A nanobody against actin-depolymerizing factor 1, one variant at a time

The target is actin-depolymerizing factor 1 from Poaceae.

Target sequence: MSNSASGMAVCDECKLKFLELKAKRSFRFIVFKINEKVQQVVVDRLGQPGESYDDFTACLPADECRYAVFDFDFVTDENCQKSKIFFISWAPDTSRVRSKMLYASSKDRFKRELDGIQVELQATDPSEMSMDIVKSRAL

Starting nanobody sequence: EVQLVESGGGLVQAGESLRLSCAASGSLSIYDIMGWYRQPPGKQREGVAAITSEGAIWYAESVKGRFAISKANAKNTVYLQMNSLRPEDTAVYYCKVRIDLFSYWGQGTQVTVSS

A model of the two together, with the target as the first chain:
Amino acid sequence: MSNSASGMAVCDECKLKFLELKAKRSFRFIVFKINEKVQQVVVDRLGQPGESYDDFTACLPADECRYAVFDFDFVTDENCQKSKIFFISWAPDTSRVRSKMLYASSKDRFKRELDGIQVELQATDPSEMSMDIVKSRAL
Amino acid sequence: EVQLVESGGGLVQAGESLRLSCAASGSLSIYDIMGWYRQPPGKQREGVAAITSEGAIWYAESVKGRFAISKANAKNTVYLQMNSLRPEDTAVYYCKVRIDLFSYWGQGTQVTVSS
């Protein structure tokens, strides 16, 4: 496992599942959480290729923080099909401040383990990761 | 310290317009996203509109075409233009801004729409 002076360590499964998403498109999204008992970022949920963005947002806890990656397929204004991998930090307003601080301080270490992230998004409520906002960041 | 002051609420009749203002204590450029939320009587707070620092905008379906969010960086103010108001738009309206993973809220301003 990777160890550094800052942020939570990253469980190897996180990197392996992300590589499967990136190289094989085996998952539409991956949800991660910090497991404080083992002080590591771990996989929480794997999104199947047929699941939608709405399915993804519905699986995020209303009062707990998460990280996620989502493989977005979209069409540009020029009718070009494109795909971008988003990194998403979910920190709902109802989550504990200590948890928000932990996720904020661990984010950069975790992102460095995920080679190929193209866009980053942060959200504290569902409106901040609406499809309109997501598409604006992708284009 | 982030402070937000909403103004512009009041009592109006259905079909009329109101413009809400949210004055921020600091530069709007420090916020990743700014938005308006409302809490109707006896219901939970719900999102109304949001605008990112880059100008991307989102609206709740119930207000699309009637409400418009905007910002004036020179005045450190976020606006919500509310046209064609309906009785179901009655609520306390709140301004919210976000820096990284932390949100800051105003105290709210009451909007009441009579039929």

Every structure and every verdict on binding below is computed, not measured in a laboratory. Residues are numbered sequentially along each chain shown.

Variant 1. Q: The first variant carries I33V/A56T/W58F, one substitution in CDR1 and two in CDR2, all conservative in character. What becomes of the starting design? A: The variant is predicted to weaken binding severely, so the starting design remains the working design. There, I33 rests against target E128, W58 covers target S127, S130 and I133, and A56 only grazes target I133 and S136. The variant has no reliable modelled placement, so no new contacts can be read. All three side chains change in size, which may disturb the fit, but the blame cannot be divided among them.

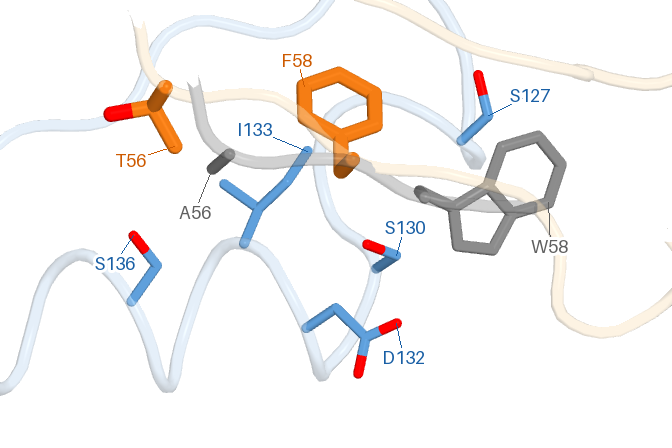
Close-up of W58F and A56T near target S127, S130, D132, I133 and S136, with the old side chains gray, the new ones orange and the target's residues blue. Dashes in these pictures mark polar contacts in a single prediction; the text follows the consensus of the predictions, so the two can differ.

Variant 2. Q: In CDR3, R98 forms a salt bridge with target E128, hydrogen-bonds to the side chain and backbone of target Q122, and lies against target Q122 and T124. What does R98S do? A: It is predicted to strengthen binding, and S98 is carried forward. The small serine hydrogen-bonds to target T124 and E128 instead, while the neighboring S103 now also rests against target T124. On paper a salt bridge is lost, so the contacts alone do not account for the gain. Perhaps a short, uncharged side chain is simply easier to accommodate here.

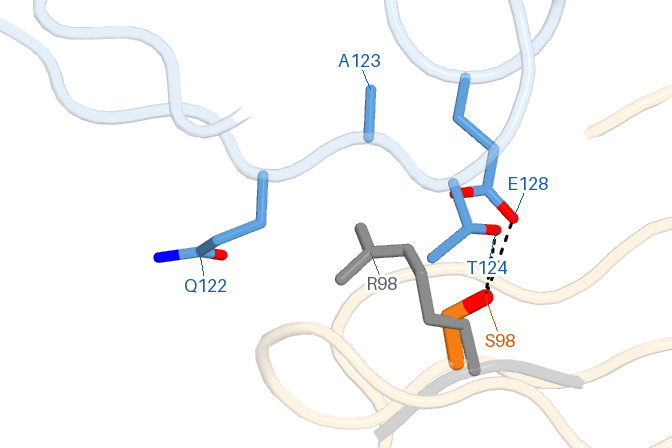
Close-up of R98S with target Q122, A123, T124 and E128.

Variant 3. Q: I33 in CDR1 is greasy, yet its modelled partner is the acidic target residue E128. What follows from I33N? A: The modelled interface improves, and N33 joins S98 in the working design. Asparagine still lies against target E128, but it also hydrogen-bonds to that residue and to the backbone of target Q122. A56 now packs against target I133, while S98 loses its hydrogen bonds to target T124 and E128. A likely reason is polarity: asparagine can hydrogen-bond through its side chain, and isoleucine cannot.

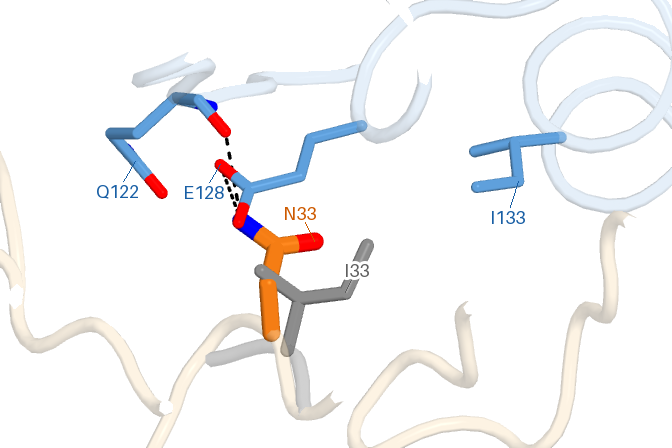
Close-up of I33N with target Q122, E128 and I133.

Variant 4. Q: Now N33I/K96G/L101V returns position 33 to isoleucine and trims two CDR3 side chains. How does this compare with the working design? A: It is predicted to be very harmful, and none of it is kept. In the working design K96 forms salt bridges with target D93 and D125 and a hydrogen bond with target T124, while L101 packs against target A91, Y103, A104 and Q122. N33 supplies the hydrogen bonds just described. The variant cannot be placed with confidence. Glycine removes the lysine's positive charge, a plausible part of the damage, but the three substitutions are not separated.

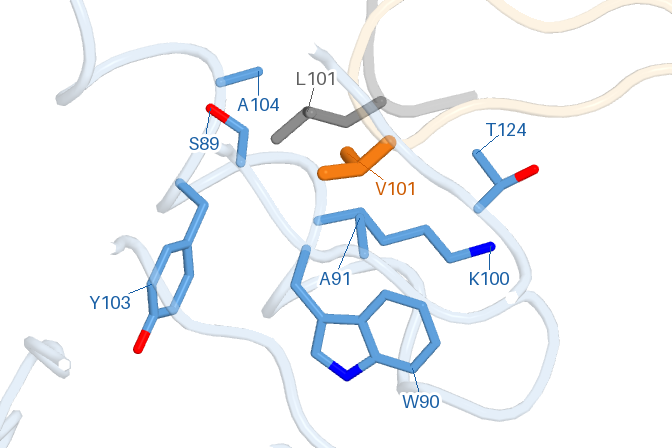
Close-up of L101V, the variant laid onto the earlier design's pose, with target S89, W90, A91, K100, Y103, A104 and T124.

Variant 5. Q: L101I, in CDR3, swaps one hydrophobic side chain for another of the same size. Does the shape matter? A: The substitution is predicted to destabilize the complex strongly, so L101 stays. I101 reaches target A91, K100, M101 and A104 but gives up target Y103 and Q122. Around it, F102 no longer packs against target K100 and S103 no longer rests on target T124, although S98 regains a hydrogen bond to target E128. Since size and greasiness are matched, the difference probably lies in isoleucine's branching close to the backbone.

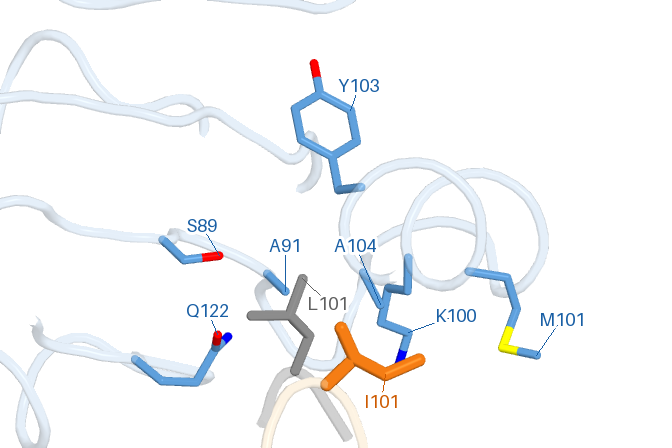
Close-up of L101I with target S89, A91, K100, M101, Y103, A104 and Q122.

Variant 6. Q: I30 sits in CDR1 and has no lasting contact with the target. What does I30T change? A: It is predicted to be harmless, with no real difference either way, and the working design keeps I30. Threonine finds no lasting target contact either. A side chain that does not meet the target has little direct influence on the interface, which probably explains the result.

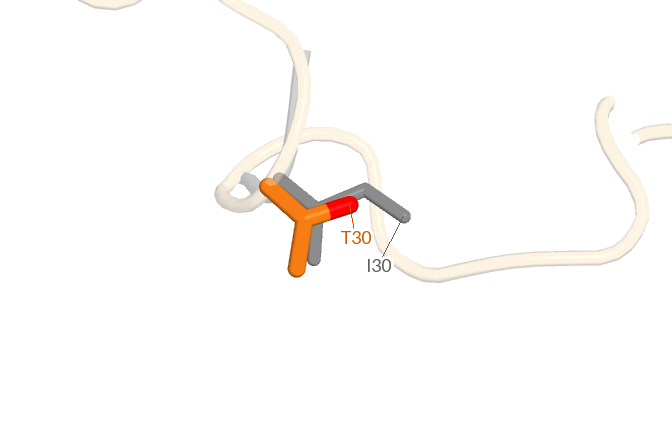
Close-up of I30T, with no target residue close enough to be drawn.

Variant 7. Q: D32Y/E54Q/D100E touches CDR1, CDR2 and CDR3 together, removing two acidic side chains and lengthening a third. What is the result? A: Binding is predicted to weaken greatly, and the working design stands. E54 packs against target R137 and forms a salt bridge with it; Q54 keeps only the packing. D100 has a salt bridge with target K107, which E100 merely approaches, along with target Q122. At position 32, aspartate's slight contact with target Q122 disappears with tyrosine. Lost charge pairing may contribute, but no single substitution can be held responsible.

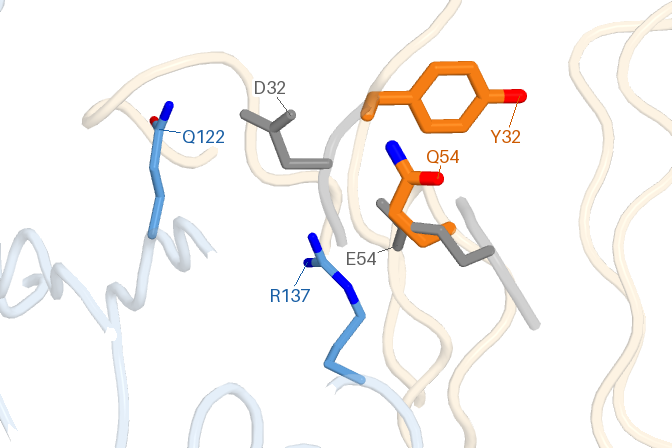
Close-up of E54Q and D32Y with target Q122 and R137.

Variant 8. Q: T52, in CDR2, packs against target I133. Does T52V, a swap to a greasier side chain of similar size, alter the balance? A: Predicted binding is essentially unchanged, and T52 is retained. V52 keeps target I133 and adds target E128. Nearby, S53 gains a hydrogen bond to target R137 while E54 loses its salt bridge to the same residue. The similar size of the two side chains may be why the site tolerates either.

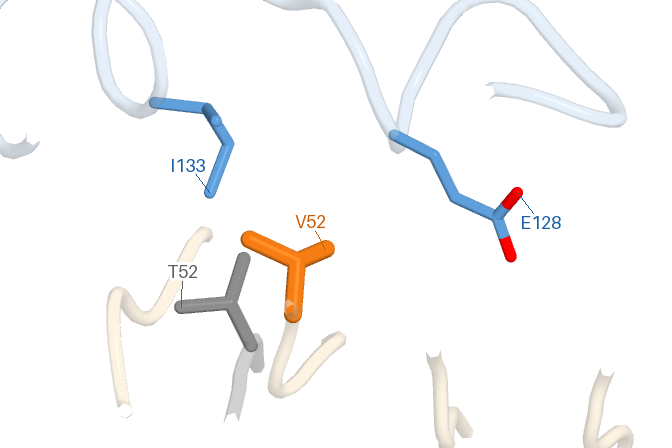
Close-up of T52V with target E128 and I133.

Variant 9. Q: A50 is a small CDR2 residue lying just within reach of target S127. What does A50D do there? A: The modelled interface deteriorates badly, and the substitution is dropped. The whole pose shifts: D50 has no lasting target contact, and N33 loses its hydrogen bonds to target E128 and the backbone of Q122, as well as its packing on E128. In exchange, Y37 packs against target S127 and E128, and R45 forms a salt bridge with target D125. Aspartate is larger and charged, so it may not fit where alanine did.

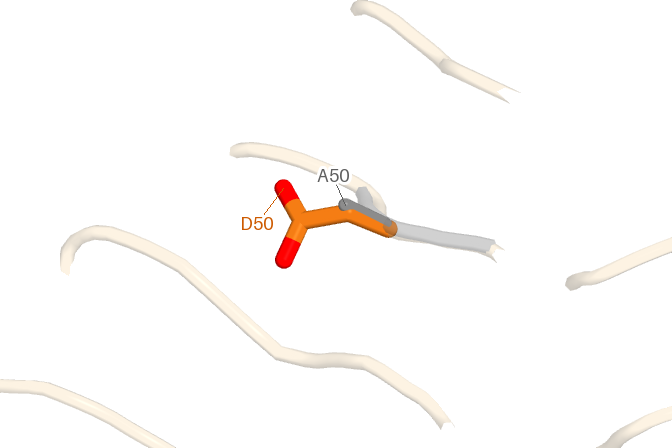
Close-up of A50D, the old binder laid onto the new pose, with no target residue close enough to be drawn.

Variant 10. Q: E54 in CDR2 pairs with target R137. What if E54D keeps the charge but shortens the side chain? A: The variant is predicted to bind about as well as the working design, which keeps E54. D54 preserves the salt bridge with target R137 but not the packing against it. Retaining the negative charge opposite a positive one probably compensates for the shorter reach.

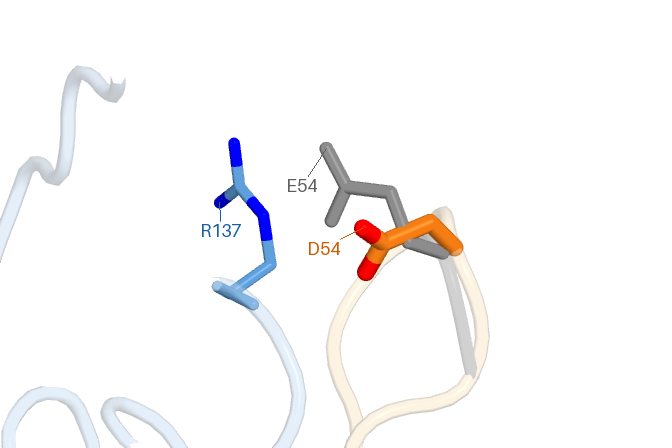
Close-up of E54D with target R137.

Variant 11. Q: I57, also in CDR2, makes only light contact with target D132 and I133. Can I57P be accommodated? A: It is predicted to be harmful, and I57 stays. P57 keeps a faint contact with target D132 and loses the one with I133. The wider cost falls on neighbors: N33 loses its hydrogen bond to target E128, and A56 no longer packs against target I133. Proline's rigid ring may restrict the loop, although the model does not prove this.

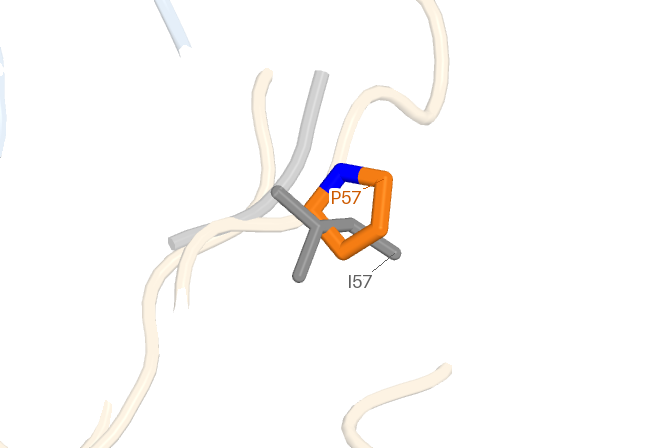
Close-up of I57P, with no target residue close enough to be drawn.

Variant 12. Q: W58 in CDR2 covers target S127, S130 and I133. What happens when W58Q puts a polar side chain there? A: The substitution is predicted to weaken binding, so W58 is kept. Yet Q58 still packs against all three residues and adds target D132, so the contact pattern does not explain the loss. A reasonable guess is that glutamine offers less surface than the much larger tryptophan.

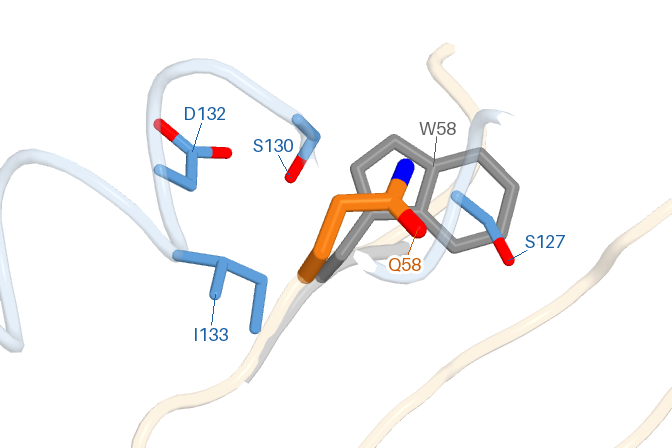
Close-up of W58Q with target S127, S130, D132 and I133.

Variant 13. Q: L101 returns to the question, this time with the large aromatic substitution L101F. How does CDR3 cope? A: No meaningful change in binding is predicted, and L101 is retained. F101 gives up target Q122 but packs against target Y67, S89, A91, K100, Y103 and A104, while D32 now rests on target Q122. The wider hydrophobic contact may offset what leucine had provided.

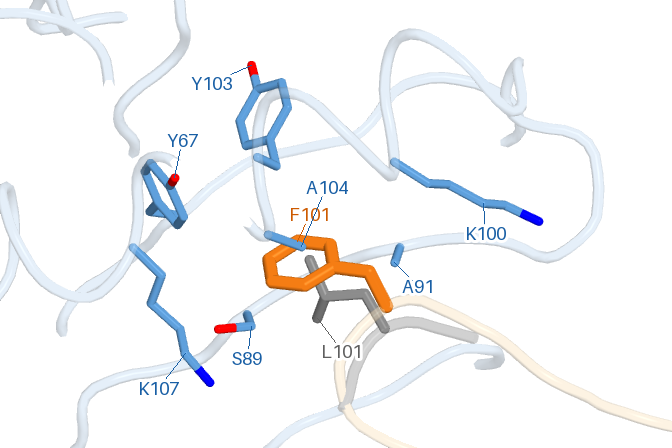
Close-up of L101F with target Y67, S89, A91, K100, Y103, A104 and K107.

Variant 14. Q: D32N/S98G/L101V combines a CDR1 substitution with two in CDR3. What does the trio do? A: It is predicted to destabilize the complex, and the working design is unchanged. N32 keeps the same slight contact with target Q122 as D32. G98 loses the faint touches S98 makes on target T124 and E128, and V101 meets only target A91, K100 and A104. S103 also stops packing against target T124. Valine's smaller side chain may leave part of the hydrophobic site uncovered, though its share of the loss is unknown.

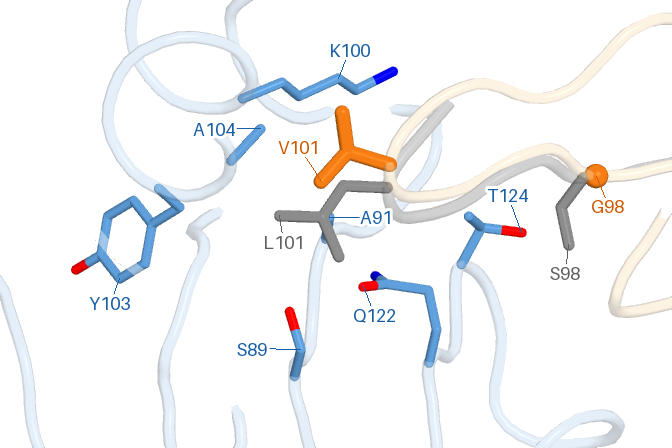
Close-up of L101V and S98G with target S89, A91, K100, Y103, A104, Q122 and T124.

Variant 15. Q: S103, in CDR3, hydrogen-bonds to target D93 and packs against target T124. What is the effect of S103D? A: Binding is predicted to suffer heavily, and S103 remains. No trustworthy placement emerges for the variant, so its contacts are unknown. The probable problem is charge: aspartate would bring a second negative group toward target D93.

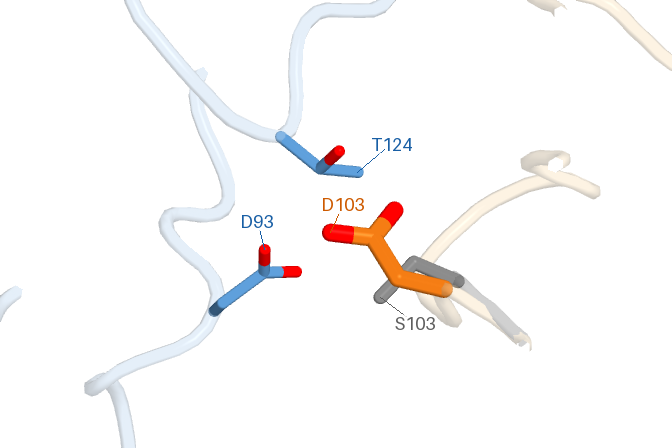
Close-up of S103D, the variant laid onto the earlier design's pose, with target D93 and T124.

Variant 16. Q: I30T/D32Q/I99R changes two CDR1 residues and one in CDR3. I30 and I99 have no lasting target contact, and D32 only skims target Q122. What is the combined effect? A: The trio is predicted to stabilize the complex, and all three substitutions enter the working design. Q32 now packs against target Q122, R99 comes lightly within reach of it, and the backbone of D100 hydrogen-bonds to it. T30 still meets nothing, and I30T made no difference alone, but the contributions of D32Q and I99R are not isolated. Uncharged, polar glutamine may suit polar target Q122 better than aspartate.

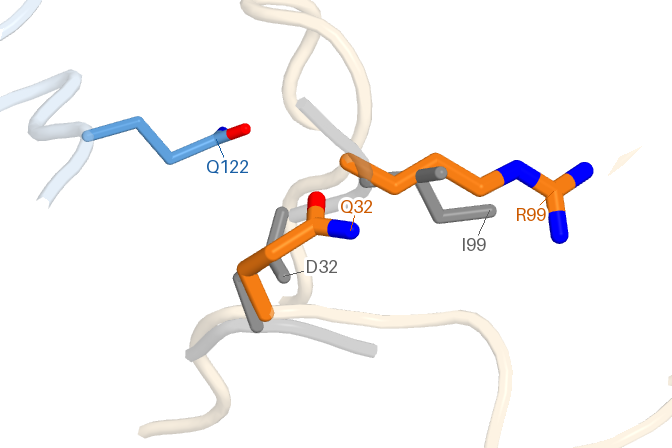
Close-up of D32Q and I99R with target Q122.

Variant 17. Q: E54V/R99Y/S103T alters CDR2 once and CDR3 twice. Where does that leave the interface? A: It is predicted to deteriorate sharply, and none of the three is adopted. V54 still packs against target R137 but cannot form the salt bridge. Y99 loses the light contact with target Q122, whereas T103 keeps both the hydrogen bond to target D93 and the packing on T124. D100 exchanges its backbone hydrogen bond to target Q122 for a salt bridge with target K107, and F102 leaves target V97. Losing the charge at position 54 may matter, but the combination hides each share.

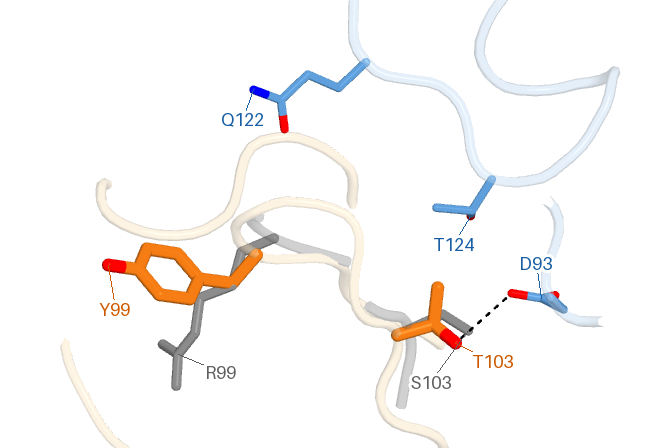
Close-up of S103T and R99Y with target D93, Q122 and T124.

Variant 18. Q: R99H replaces one CDR3 side chain with another that is smaller but still polar. Does position 99 notice? A: Hardly: the substitution is predicted to be harmless, without being an improvement, and R99 stays. H99 makes the same light contact with target Q122. With so little contact to begin with, the exact side chain probably matters little.

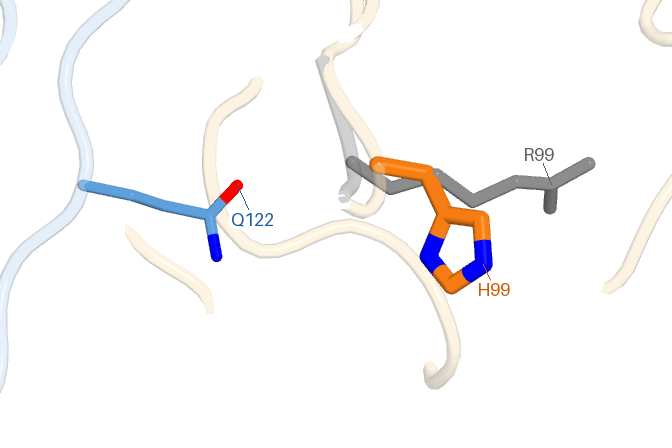
Close-up of R99H with target Q122.

The best design overall is therefore the one reached at variant 16. It differs from the start by I30T, D32Q, I33N, R98S and I99R, and is predicted to bind far better.

Final nanobody sequence: EVQLVESGGGLVQAGESLRLSCAASGSLSTYQNMGWYRQPPGKQREGVAAITSEGAIWYAESVKGRFAISKANAKNTVYLQMNSLRPEDTAVYYCKVSRDLFSYWGQGTQVTVSS

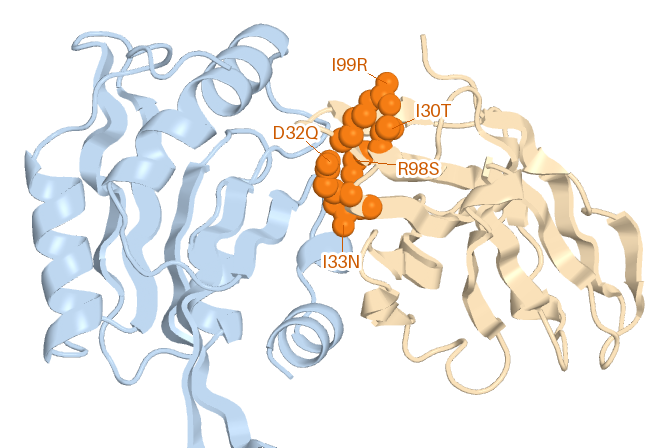
The whole final complex, with the target pale blue, the binder pale orange, and the side chains that differ from the start shown as orange spheres.

What does this target want from a binder? The predictions favor a greasy CDR3 tip, with L101 against target S89, A91, Y103 and A104 and F102 against target V97, K100 and M101. At position 101, leucine or phenylalanine serves; isoleucine is predicted to be harmful alone, and valine appears only in combinations that do poorly. In CDR2, a large W58 over target S127, S130 and I133 is favored over glutamine, position 50 is best kept small and uncharged, and proline is best avoided at position 57.

Polar and charged groups work around that core. N33 is favored for its hydrogen bonds to target E128 and the backbone of Q122. K96 and K64 answer the acidic target residues, K96 pairing with D93 and D125 and K64 with D132, though K96 is tested only within a combination and K64 not at all. Yet positive charge is not welcome everywhere, since serine is preferred to arginine at position 98. S103 suits target D93, where aspartate is predicted to be very harmful. An acidic residue at position 54 matches target R137, but its salt bridge may not be essential: it vanishes in the T52V variant without a predicted cost. Q32 looks promising beside target Q122, with its own share unproven, while positions 30 and 99 appear forgiving.